Interviewer: The target is a DUF4189 domain-containing protein from Notoacmeibacter sp., possibly just one domain of it, and the binder is an antibody Fv.

The target sequence: MKTGLLKSAFVCCMLATGLAGITPAFAQDYYGAIAYSPERGAWGWAKDYQSQDEAEDRAMEECEQRSDGTECRVATWFRNGCGSLASGPNGWGADWGNSDWEAATKAMERCSEHSKDCKVKEKICVQQ

The starting Fv, numbered sequentially along each chain: VH: QVQLQQSGPELVKPGASVKISCKASGYTFTDNYINWVKQRPGQGLEWIGRILTKYGRINYSEKFKGKATLTADKSSSTAYMHLSSLTSVDSAVYFCARRDLSDKPYYGMDYWGQGTSVTVSS VL: DILLTQSPAILSVSPGERVSLSCRASQSVGQALHWYQQRTNGSPRPLIKYANILASGIPSRFSGSGSGTDFTLNINSVESEDIADYFCQQTYSKQKTFGAGTKLELK

Computed backbone of the complex, before any changes:
Amino acid sequence: MKTGLLKSAFVCCMLATGLAGITPAFAQDYYGAIAYSPERGAWGWAKDYQSQDEAEDRAMEECEQRSDGTECRVATWFRNGCGSLASGPNGWGADWGNSDWEAATKAMERCSEHSKDCKVKEKICVQQ
Amino acid sequence: QVQLQQSGPELVKPGASVKISCKASGYTFTDNYINWVKQRPGQGLEWIGRILTKYGRINYSEKFKGKATLTADKSSSTAYMHLSSLTSVDSAVYFCARRDLSDKPYYGMDYWGQGTSVTVSS
Amino acid sequence: DILLTQSPAILSVSPGERVSLSCRASQSVGQALHWYQQRTNGSPRPLIKYANILASGIPSRFSGSGSGTDFTLNINSVESEDIADYFCQQTYSKQKTFGAGTKLELK
């Protein structure tokens, strides 16, 4: 069935990354991601990576391994926060937030736009 | 020991194509990416692209799209790079390099082949 | 693409000197910056991973520091075997890039 929105308003969080050079509040940023294969019902995740691209790449590799390479896509990515994946019989959703509760609530809302009987499949937070 | 053995030097004419091989040994070939890197004399290193050897997923540098084509043959533990429509700027040493898919990956390149020299001359 | 600028281009030193090689990124790469050594007619080998982690088998005279845009590779007492080109690489972007290198030579 139809996939939900893959990339939420994450561009707004990227505005916080406009800081140049040294980031004194944190020693370094931590990235995570979740990738999902709706066709196989398989997913992978990554956390505590140094960049969005590394986190997405690792999540995709894990998803591909579990789906035997079948139609994985990045479901969500997050920086200094949490991500979640939810799915049901006819759809799925993923989102991110500042806590696992927030991420899971938003992922369920996304999933519920496309399916009944949605359930949270994954919640992942990066260290802070 | 992990080893990447590349094919020998190539001397070709402008407009020709070349296929460089990179044979892996000492590890499980399907547990990695193979990257390709170009080095011209007096120039730095240029990343060409990478291939996930198990499933064949490829990422190219935008500069090398249409120039390079990456493949992998799991049965021979060999990665290949095909370079098309060669001109003098393609004269360089080309390296293959492994990125291991271990649990805590190093996103750089841990083992490199010996390099393959390609010379394009009329 | 993220441009990496290495300086100096060439550095001439005497054995036993402490040296510092610079790599500056055109935008923040966090700590996703790596250093390689390439001896004459050789292949690159990893030296420093993720700005400051020493790669396997690399002598402790090598160290790295930095975050964001400014990175340094240090050799606290140069030996003759350290004569090589040194490259930085960022893996923050899917479009991986290298610096142009610093050539280290002995006087």
């Amino acid at each position: 069935m139809k996939t939900g929105l893959l990339k939420s308003a994450f561009v707004c969080c990227m505005l916080a990354t406009g800081l140049a050079g040294i980031t004194p509040a944190f020693a370094q940023d931590y990235y995570g991601a979740i990738a999902y294969s709706p066709e196989r019902g398989a997913w992978g995740w990554a956390k505590d990576y140094q960049s969005q691209d590394e986190a997405e790449d690792r999540a995709m590799e894990e998803c591909e391994q579990r789906s035997d390479g079948t139609e994985c896509r990045v479901a969500t990515w997050f920086r200094n926060g949490c991500g979640s994946l939810a799915s049901g019989p006819n759809g799925w959703g993923a989102d991110w937030g500042n806590s696992d509760w927030e991420a899971a609530t938003k992922a369920m809302e996304r999933c519920s736009e496309h399916s009944k009987d949605c359930k949270v499949k994954e919640k992942i937070c990066v260290q802070q | 020991q992990v080893q990447l053995q590349q094919s020998g030097p190539e001397l070709v004419k402008p407009g020709a194509s070349v296929k460089i091989s990179c044979k892996a040994s000492g590890y499980t070939f399907t547990d990695n990416y193979i990257n390709w890197v170009k080095q011209r004399p007096g120039q730095g290193l240029e990343w060409i692209g990478r291939i996930l050897t198990k499933y064949g997923r490829i990422n190219y540098s935008e500069k090398f799209k249409g120039k390079a084509t990456l493949t992998a043959d799991k049965s021979s533990s060999t990665a290949y790079m095909h370079l098309s429509s060669l001109t003098s700027v393609d004269s360089a040493v080309y390296f293959c390099a492994r990125r291991d898919l271990s649990d805590k990956p190093y996103y750089g390149m841990d083992y490199w082949g010996q390099g393959t020299s390609v010379t394009v001359s009329s | 693409d993220i441009l990496l600028t290495q300086s100096p281009a060439i550095l001439s030193v005497s054995p036993g000197e402490r040296v510092s090689l610079s790599c500056r990124a055109s935008q923040s790469v966090g700590q996703a910056l790596h250093w390689y050594q390439q001896r004459t007619n050789g292949s690159p080998r990893p030296l420093i991973k993720y700005a400051n982690i020493l790669a396997s088998g690399i002598p402790s005279r090598f160290s790295g520091s930095g975050s964001g845009t400014d990175f340094t590779l240090n050799i606290n007492s140069v030996e003759s075997e350290d004569i090589a080109d040194y490259f930085c690489q960022q893996t923050y972007s899917k479009q991986k890039t290298f610096g142009a290198g610093t050539k280290l030579e002995l006087k």

Where is the site?

Designer: It centres on an acidic helical stretch of the target, including D53, E54, D57, E61 and E64, with strand residues Y31 and Y49 and loop residues Q50 and S51 nearby. All structures and outcomes here are computed, not measured.

Interviewer: The first variant combines VH R57Y, VL T91I and VL Y92F. How does it fare?

Designer: It scores far below the parent, our starting design, and has no reliable pose. In the parent, VH R57 in CDR-H2 forms salt bridges with target D57 and E64. In CDR-L3, Y92 hydrogen-bonds to target Y31, while T91 grazes S51 and E54. A charge and hydroxyl groups disappear together, so no single change can be blamed.

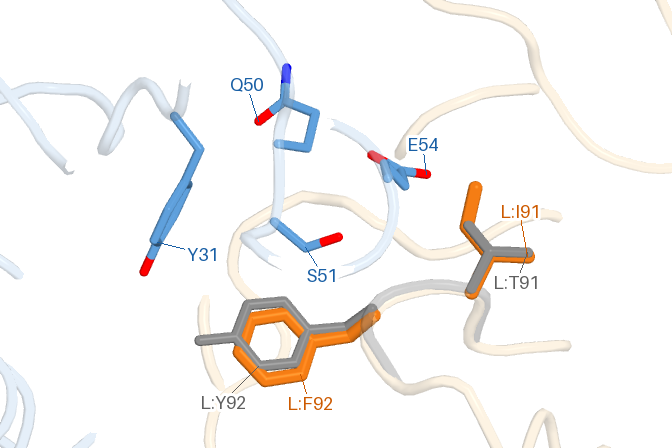
VL Y92F and T91I on the parent's pose near target Y31, Q50, S51 and E54, with old side chains gray, new ones orange and target residues blue. In every panel, a dashed line is a polar contact in that particular model; some don't hold up in repeat predictions, and the text doesn't count them.

Interviewer: What about VH D103N with VL Y92S?

Designer: That is predicted to be severely damaging, with no dependable placement. VH D103 in CDR-H3 has no stable contact to lose, so suspicion falls on replacing VL Y92, whose ring rests against target S51.

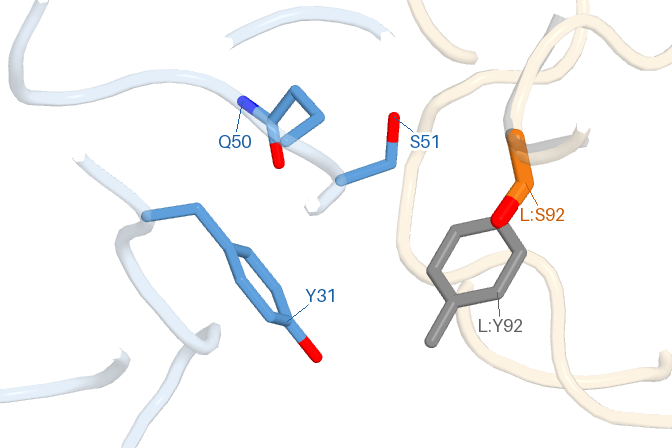
VL Y92S on the parent's pose, near target Y31, Q50 and S51.

Interviewer: And VH D103K, VL Q31K and VL Y92V?

Designer: They score far below the parent, and the pose is uncertain. VL Q31 in CDR-L1 only brushes target Q28 and Q50. Lysines might seem suited to an acidic target, but valine cannot supply the VL tyrosine's hydrogen bond.

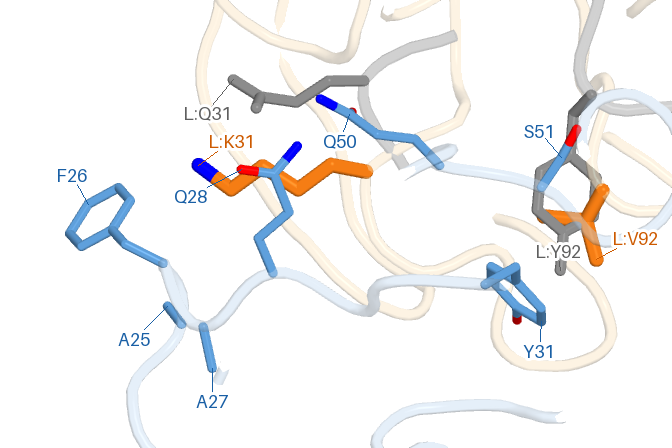
VL Y92V and Q31K near target Q28, Y31, Q50 and S51.

Interviewer: Suppose we combine VH R57S, VL Y92G and VL S93N.

Designer: The prediction is heavily damaging, again without a trustworthy pose. VL S93 merely skims target D53, so the lost arginine and tyrosine seem likelier causes.

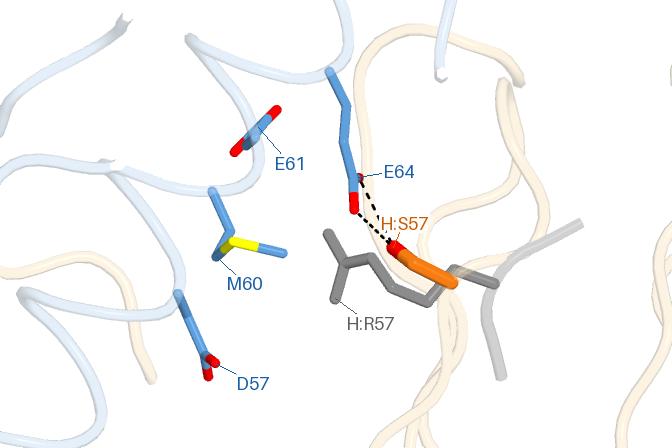
VH R57S near target D57, M60, E61 and E64.

Interviewer: How do VH P105F and VL A32Y do?

Designer: They score far below the parent and yield no convincing complex. VH P105 lies against target Y49, and VL A32 just reaches Q50. Large rings may not fit there, or CDR-H3 may miss its proline.

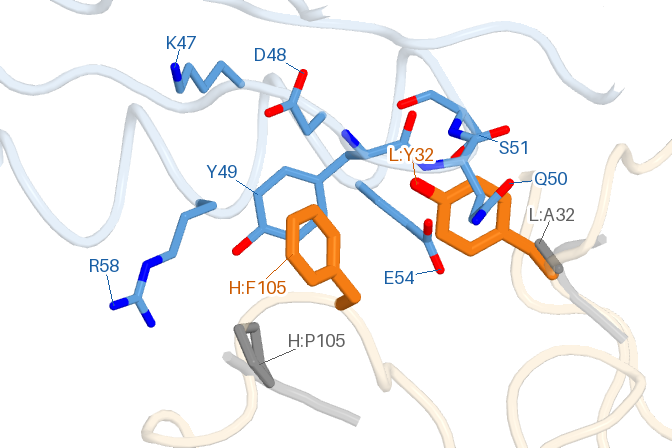
VL A32Y and VH P105F on the parent's pose, near target Y49, Q50 and E54.

Interviewer: Now VH D103P, VL A32N and VL K94R?

Designer: This variant scores above the parent and replaces it. VL N32 gains a hydrogen bond to the backbone of target Q50. Where VL K94 only leaned on target D53, arginine adds salt bridges with D53 and E56, as suits its broad, positive tip. VH P103 makes no lasting contact, though it may stiffen the loop. The credit cannot be divided.

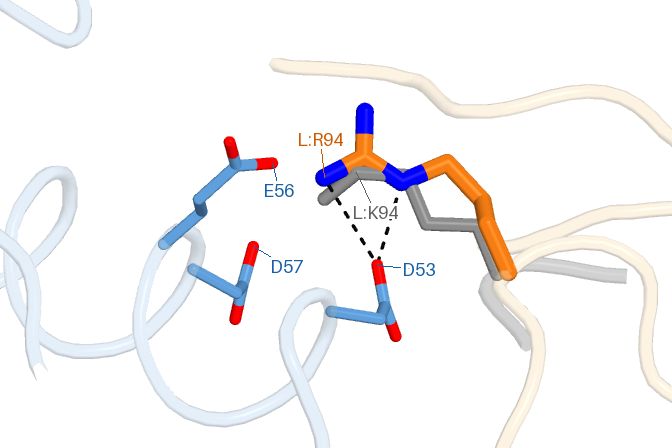
VL K94R near target D53, E56 and D57.

Interviewer: On that parent, what about VH Y55R and VH Y107A?

Designer: The pair is predicted to be very damaging, leaving no reliable pose. Y55 in CDR-H2 covers target E64, D68 and G69. Y107 in CDR-H3 sits against target E54 and D57, hydrogen-bonding to the latter. Added positive charge apparently cannot make up for losing these rings.

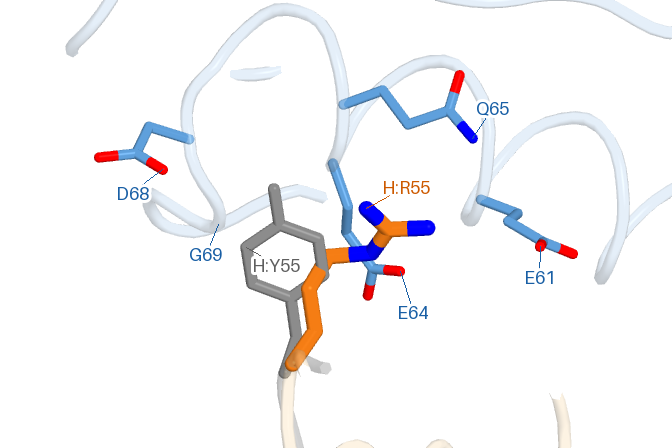
VH Y55R on the parent's pose, near target E64, Q65, D68 and G69.

Interviewer: And VH R57G alone?

Designer: It scores far below the parent, with its placement uncertain. The arginine pairs with target D57 and E64 and lies against M60. Glycine offers neither charge nor contact surface, and this time the loss traces to one position.

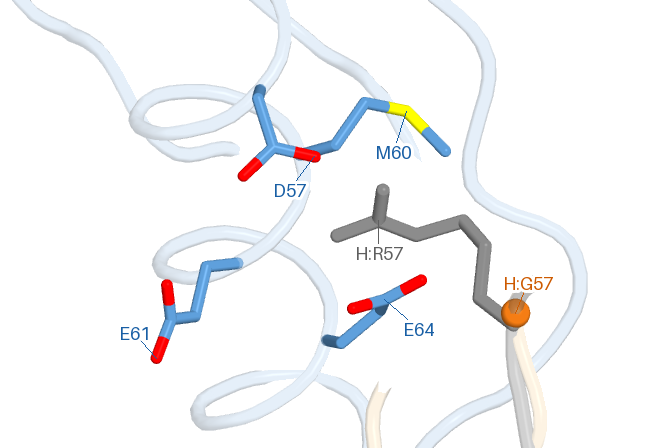
VH R57G on the parent's pose, near target D57, M60, E61 and E64.

Interviewer: What happens with VH L101Y and VH S102R?

Designer: They are predicted to be advantageous, and both enter the parent. Neither CDR-H3 position holds a steady contact before or after, so contacts don't explain the gain. Loop shape or attraction to the acidic surface might.

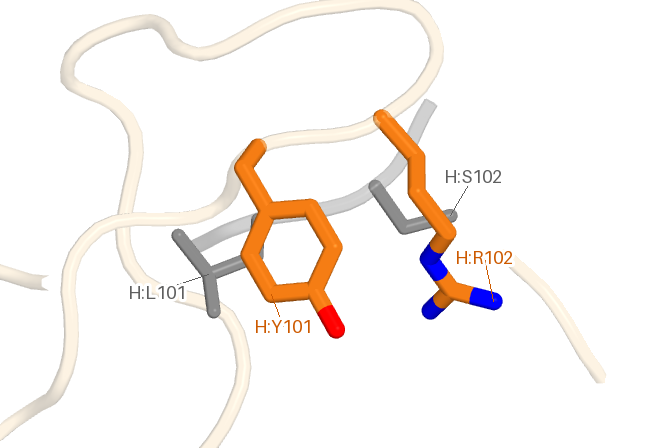
VH L101Y and S102R, with no target residue close enough to draw.

Interviewer: Next, VL T91S, Y92S and S93M together?

Designer: That scores below the new parent. VL S92 loses the hydrogen bond to target Y31 and only skims S51, Q52 and D53, probably being too short to replace the ring. The neighbouring positions remain marginal, and VH Y55 loses touch with target D68.

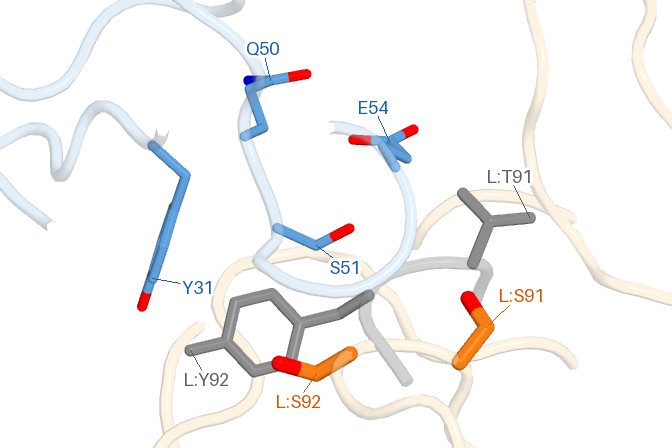
VL Y92S and T91S near target Y31, Q50, S51 and E54.

Interviewer: How about VH K104E, VH P105S and VL S93M?

Designer: The set is predicted to be strongly damaging. VH K104's packing on target Y49 disappears, as do the light touches of VH P105 on Y49 and VL S93 on D53. Glutamate may also be repelled by this acidic target.

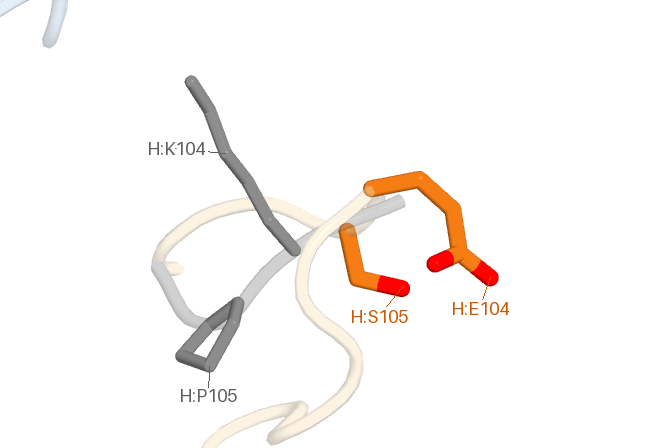
VH P105S and K104E, with the parent laid onto the variant's pose and no target residue close enough to draw.

Interviewer: What does VH R57Y do by itself?

Designer: It scores below the parent. Tyrosine keeps the contact with target M60 but loses the salt bridges to D57 and E64. Elsewhere, VH Y33 lets go of target D57 and VH R50 of D53, and new hydrogen bonds, including VL N32 to target E54, don't compensate. Compared with glycine, this suggests that bulk helps but charge matters too.

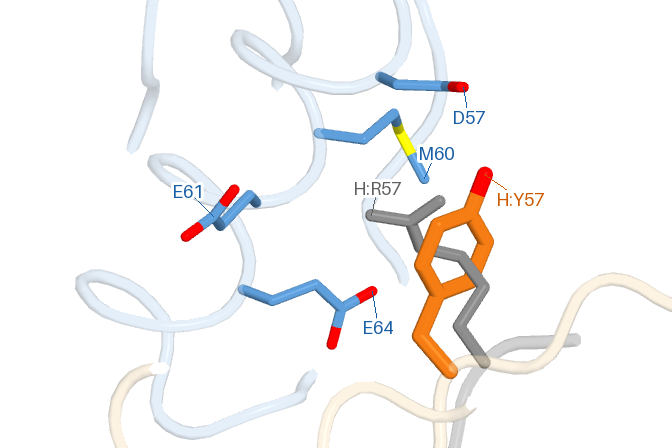
VH R57Y near target D57, M60, E61 and E64.

Interviewer: And VH D100S?

Designer: It is predicted to be tolerated, scoring about level, so the parent stays. Neither side chain engages the target steadily, and removing this CDR-H3 acid brings no evident benefit.

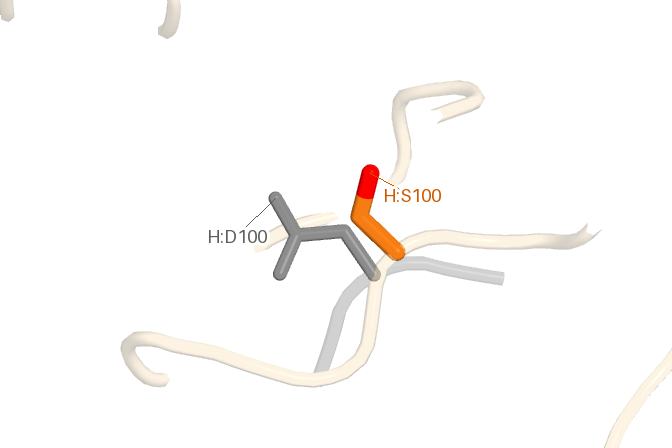
VH D100S, with no target residue close enough to draw.

Interviewer: What about VH K104E with VL S93M?

Designer: The variant scores below the parent. The packing on target Y49 goes again, while VL M93 grazes D53 as serine does. That points toward the charge reversal without isolating it. The drop is smaller than with VH P105S included, so the proline probably helps.

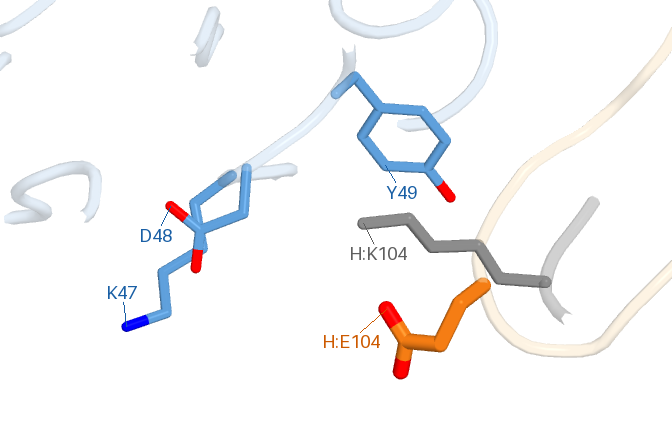
VH K104E near target K47, D48 and Y49.

Interviewer: VL T91S on its own?

Designer: The prediction is that it is tolerated, with no real gain, and it isn't kept. Serine retains a faint contact with target S51 and drops the one with E54, so threonine's methyl seems dispensable.

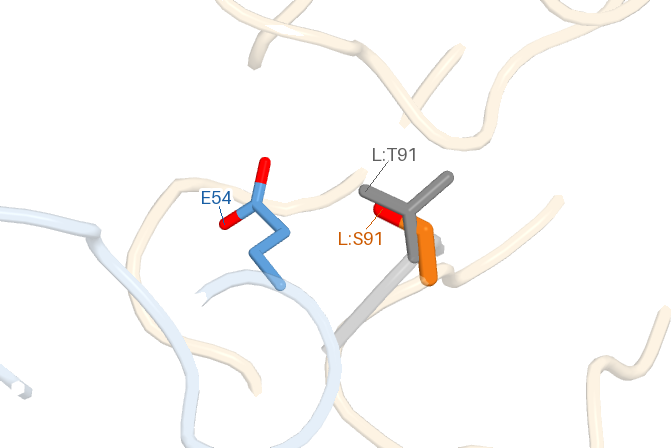
VL T91S near target E54.

Interviewer: And VL Y92S with VL S93M?

Designer: Together they score far below the parent. VL S92 gives up the bond to target Y31 and only brushes S51 and Q52, while VL M93 stays peripheral. The missing ring is the likelier cause. Contacts don't explain why including VL T91S softens the drop.

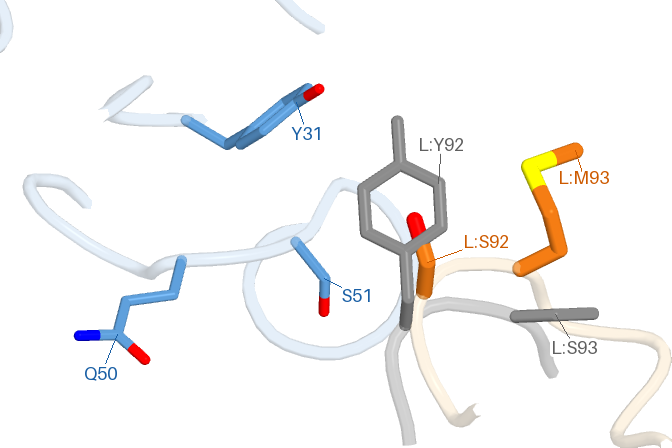
VL Y92S and S93M near target Y31, Q50 and S51.

Interviewer: What does VH R50G do?

Designer: It scores far above the parent and is carried forward, despite giving up CDR-H2 salt bridges with target D53 and D57. Glycine makes no stable contact, but VH Y33 moves its hydrogen bond and packing from target D57 to E61, which VH L52 releases. The VH Y101 backbone also gains a hydrogen bond to target R58. Removing the long side chain may let the loops settle better against the helix.

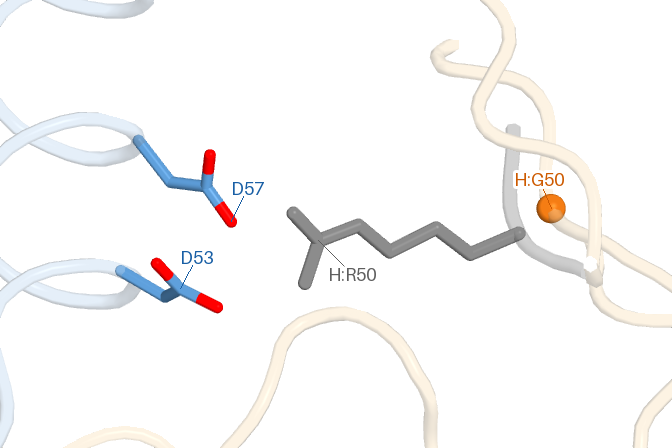
VH R50G near target D53 and D57.

Interviewer: Which design comes out best overall?

Designer: That last one, which scores far above the start and has a confidently predicted interface. It carries VH R50G, L101Y, S102R and D103P, with VL A32N and K94R.

Its sequence: VH: QVQLQQSGPELVKPGASVKISCKASGYTFTDNYINWVKQRPGQGLEWIGGILTKYGRINYSEKFKGKATLTADKSSSTAYMHLSSLTSVDSAVYFCARRDYRPKPYYGMDYWGQGTSVTVSS VL: DILLTQSPAILSVSPGERVSLSCRASQSVGQNLHWYQQRTNGSPRPLIKYANILASGIPSRFSGSGSGTDFTLNINSVESEDIADYFCQQTYSRQKTFGAGTKLELK

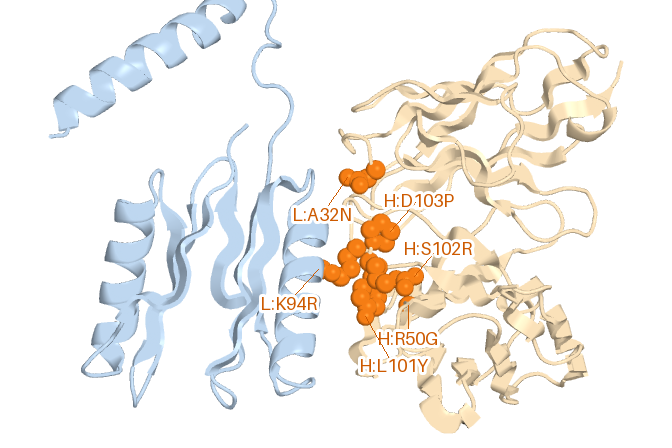
The final complex, with the target pale blue, the binder pale orange and side chains that differ from the start as orange spheres.

Interviewer: So what does this target want from a binder?

Designer: The predictions favor well-placed arginines along the acidic helix: VH R57 at target E64, and VL R94 at D53, E56 and D57. Tyrosines supply broad contact. VH Y33 meets target E61, VH Y55 covers E64, Q65, D68 and G69, and VH Y106 spans Y49, E54, D57, R58 and E61. VL Y92 rests on target Q50 and S51, though its bond to Y31 is absent from the final model.

Polar side chains suit the adjoining patch, where VL Q31 and Y50 hydrogen-bond to target Q50, and VL N32 to E54. In CDR-H3, the backbones of Y101 and P103 bond to target R58, while K104 lies on Y49.

The predictions argue against replacing VH R57 and, less directly because those changes come in groups, against replacing VL Y92, making VH 104 acidic or adding rings at both VH 105 and VL 32. They also favor glycine over arginine at VH 50, so even on an acidic target, a salt bridge is not always worth keeping.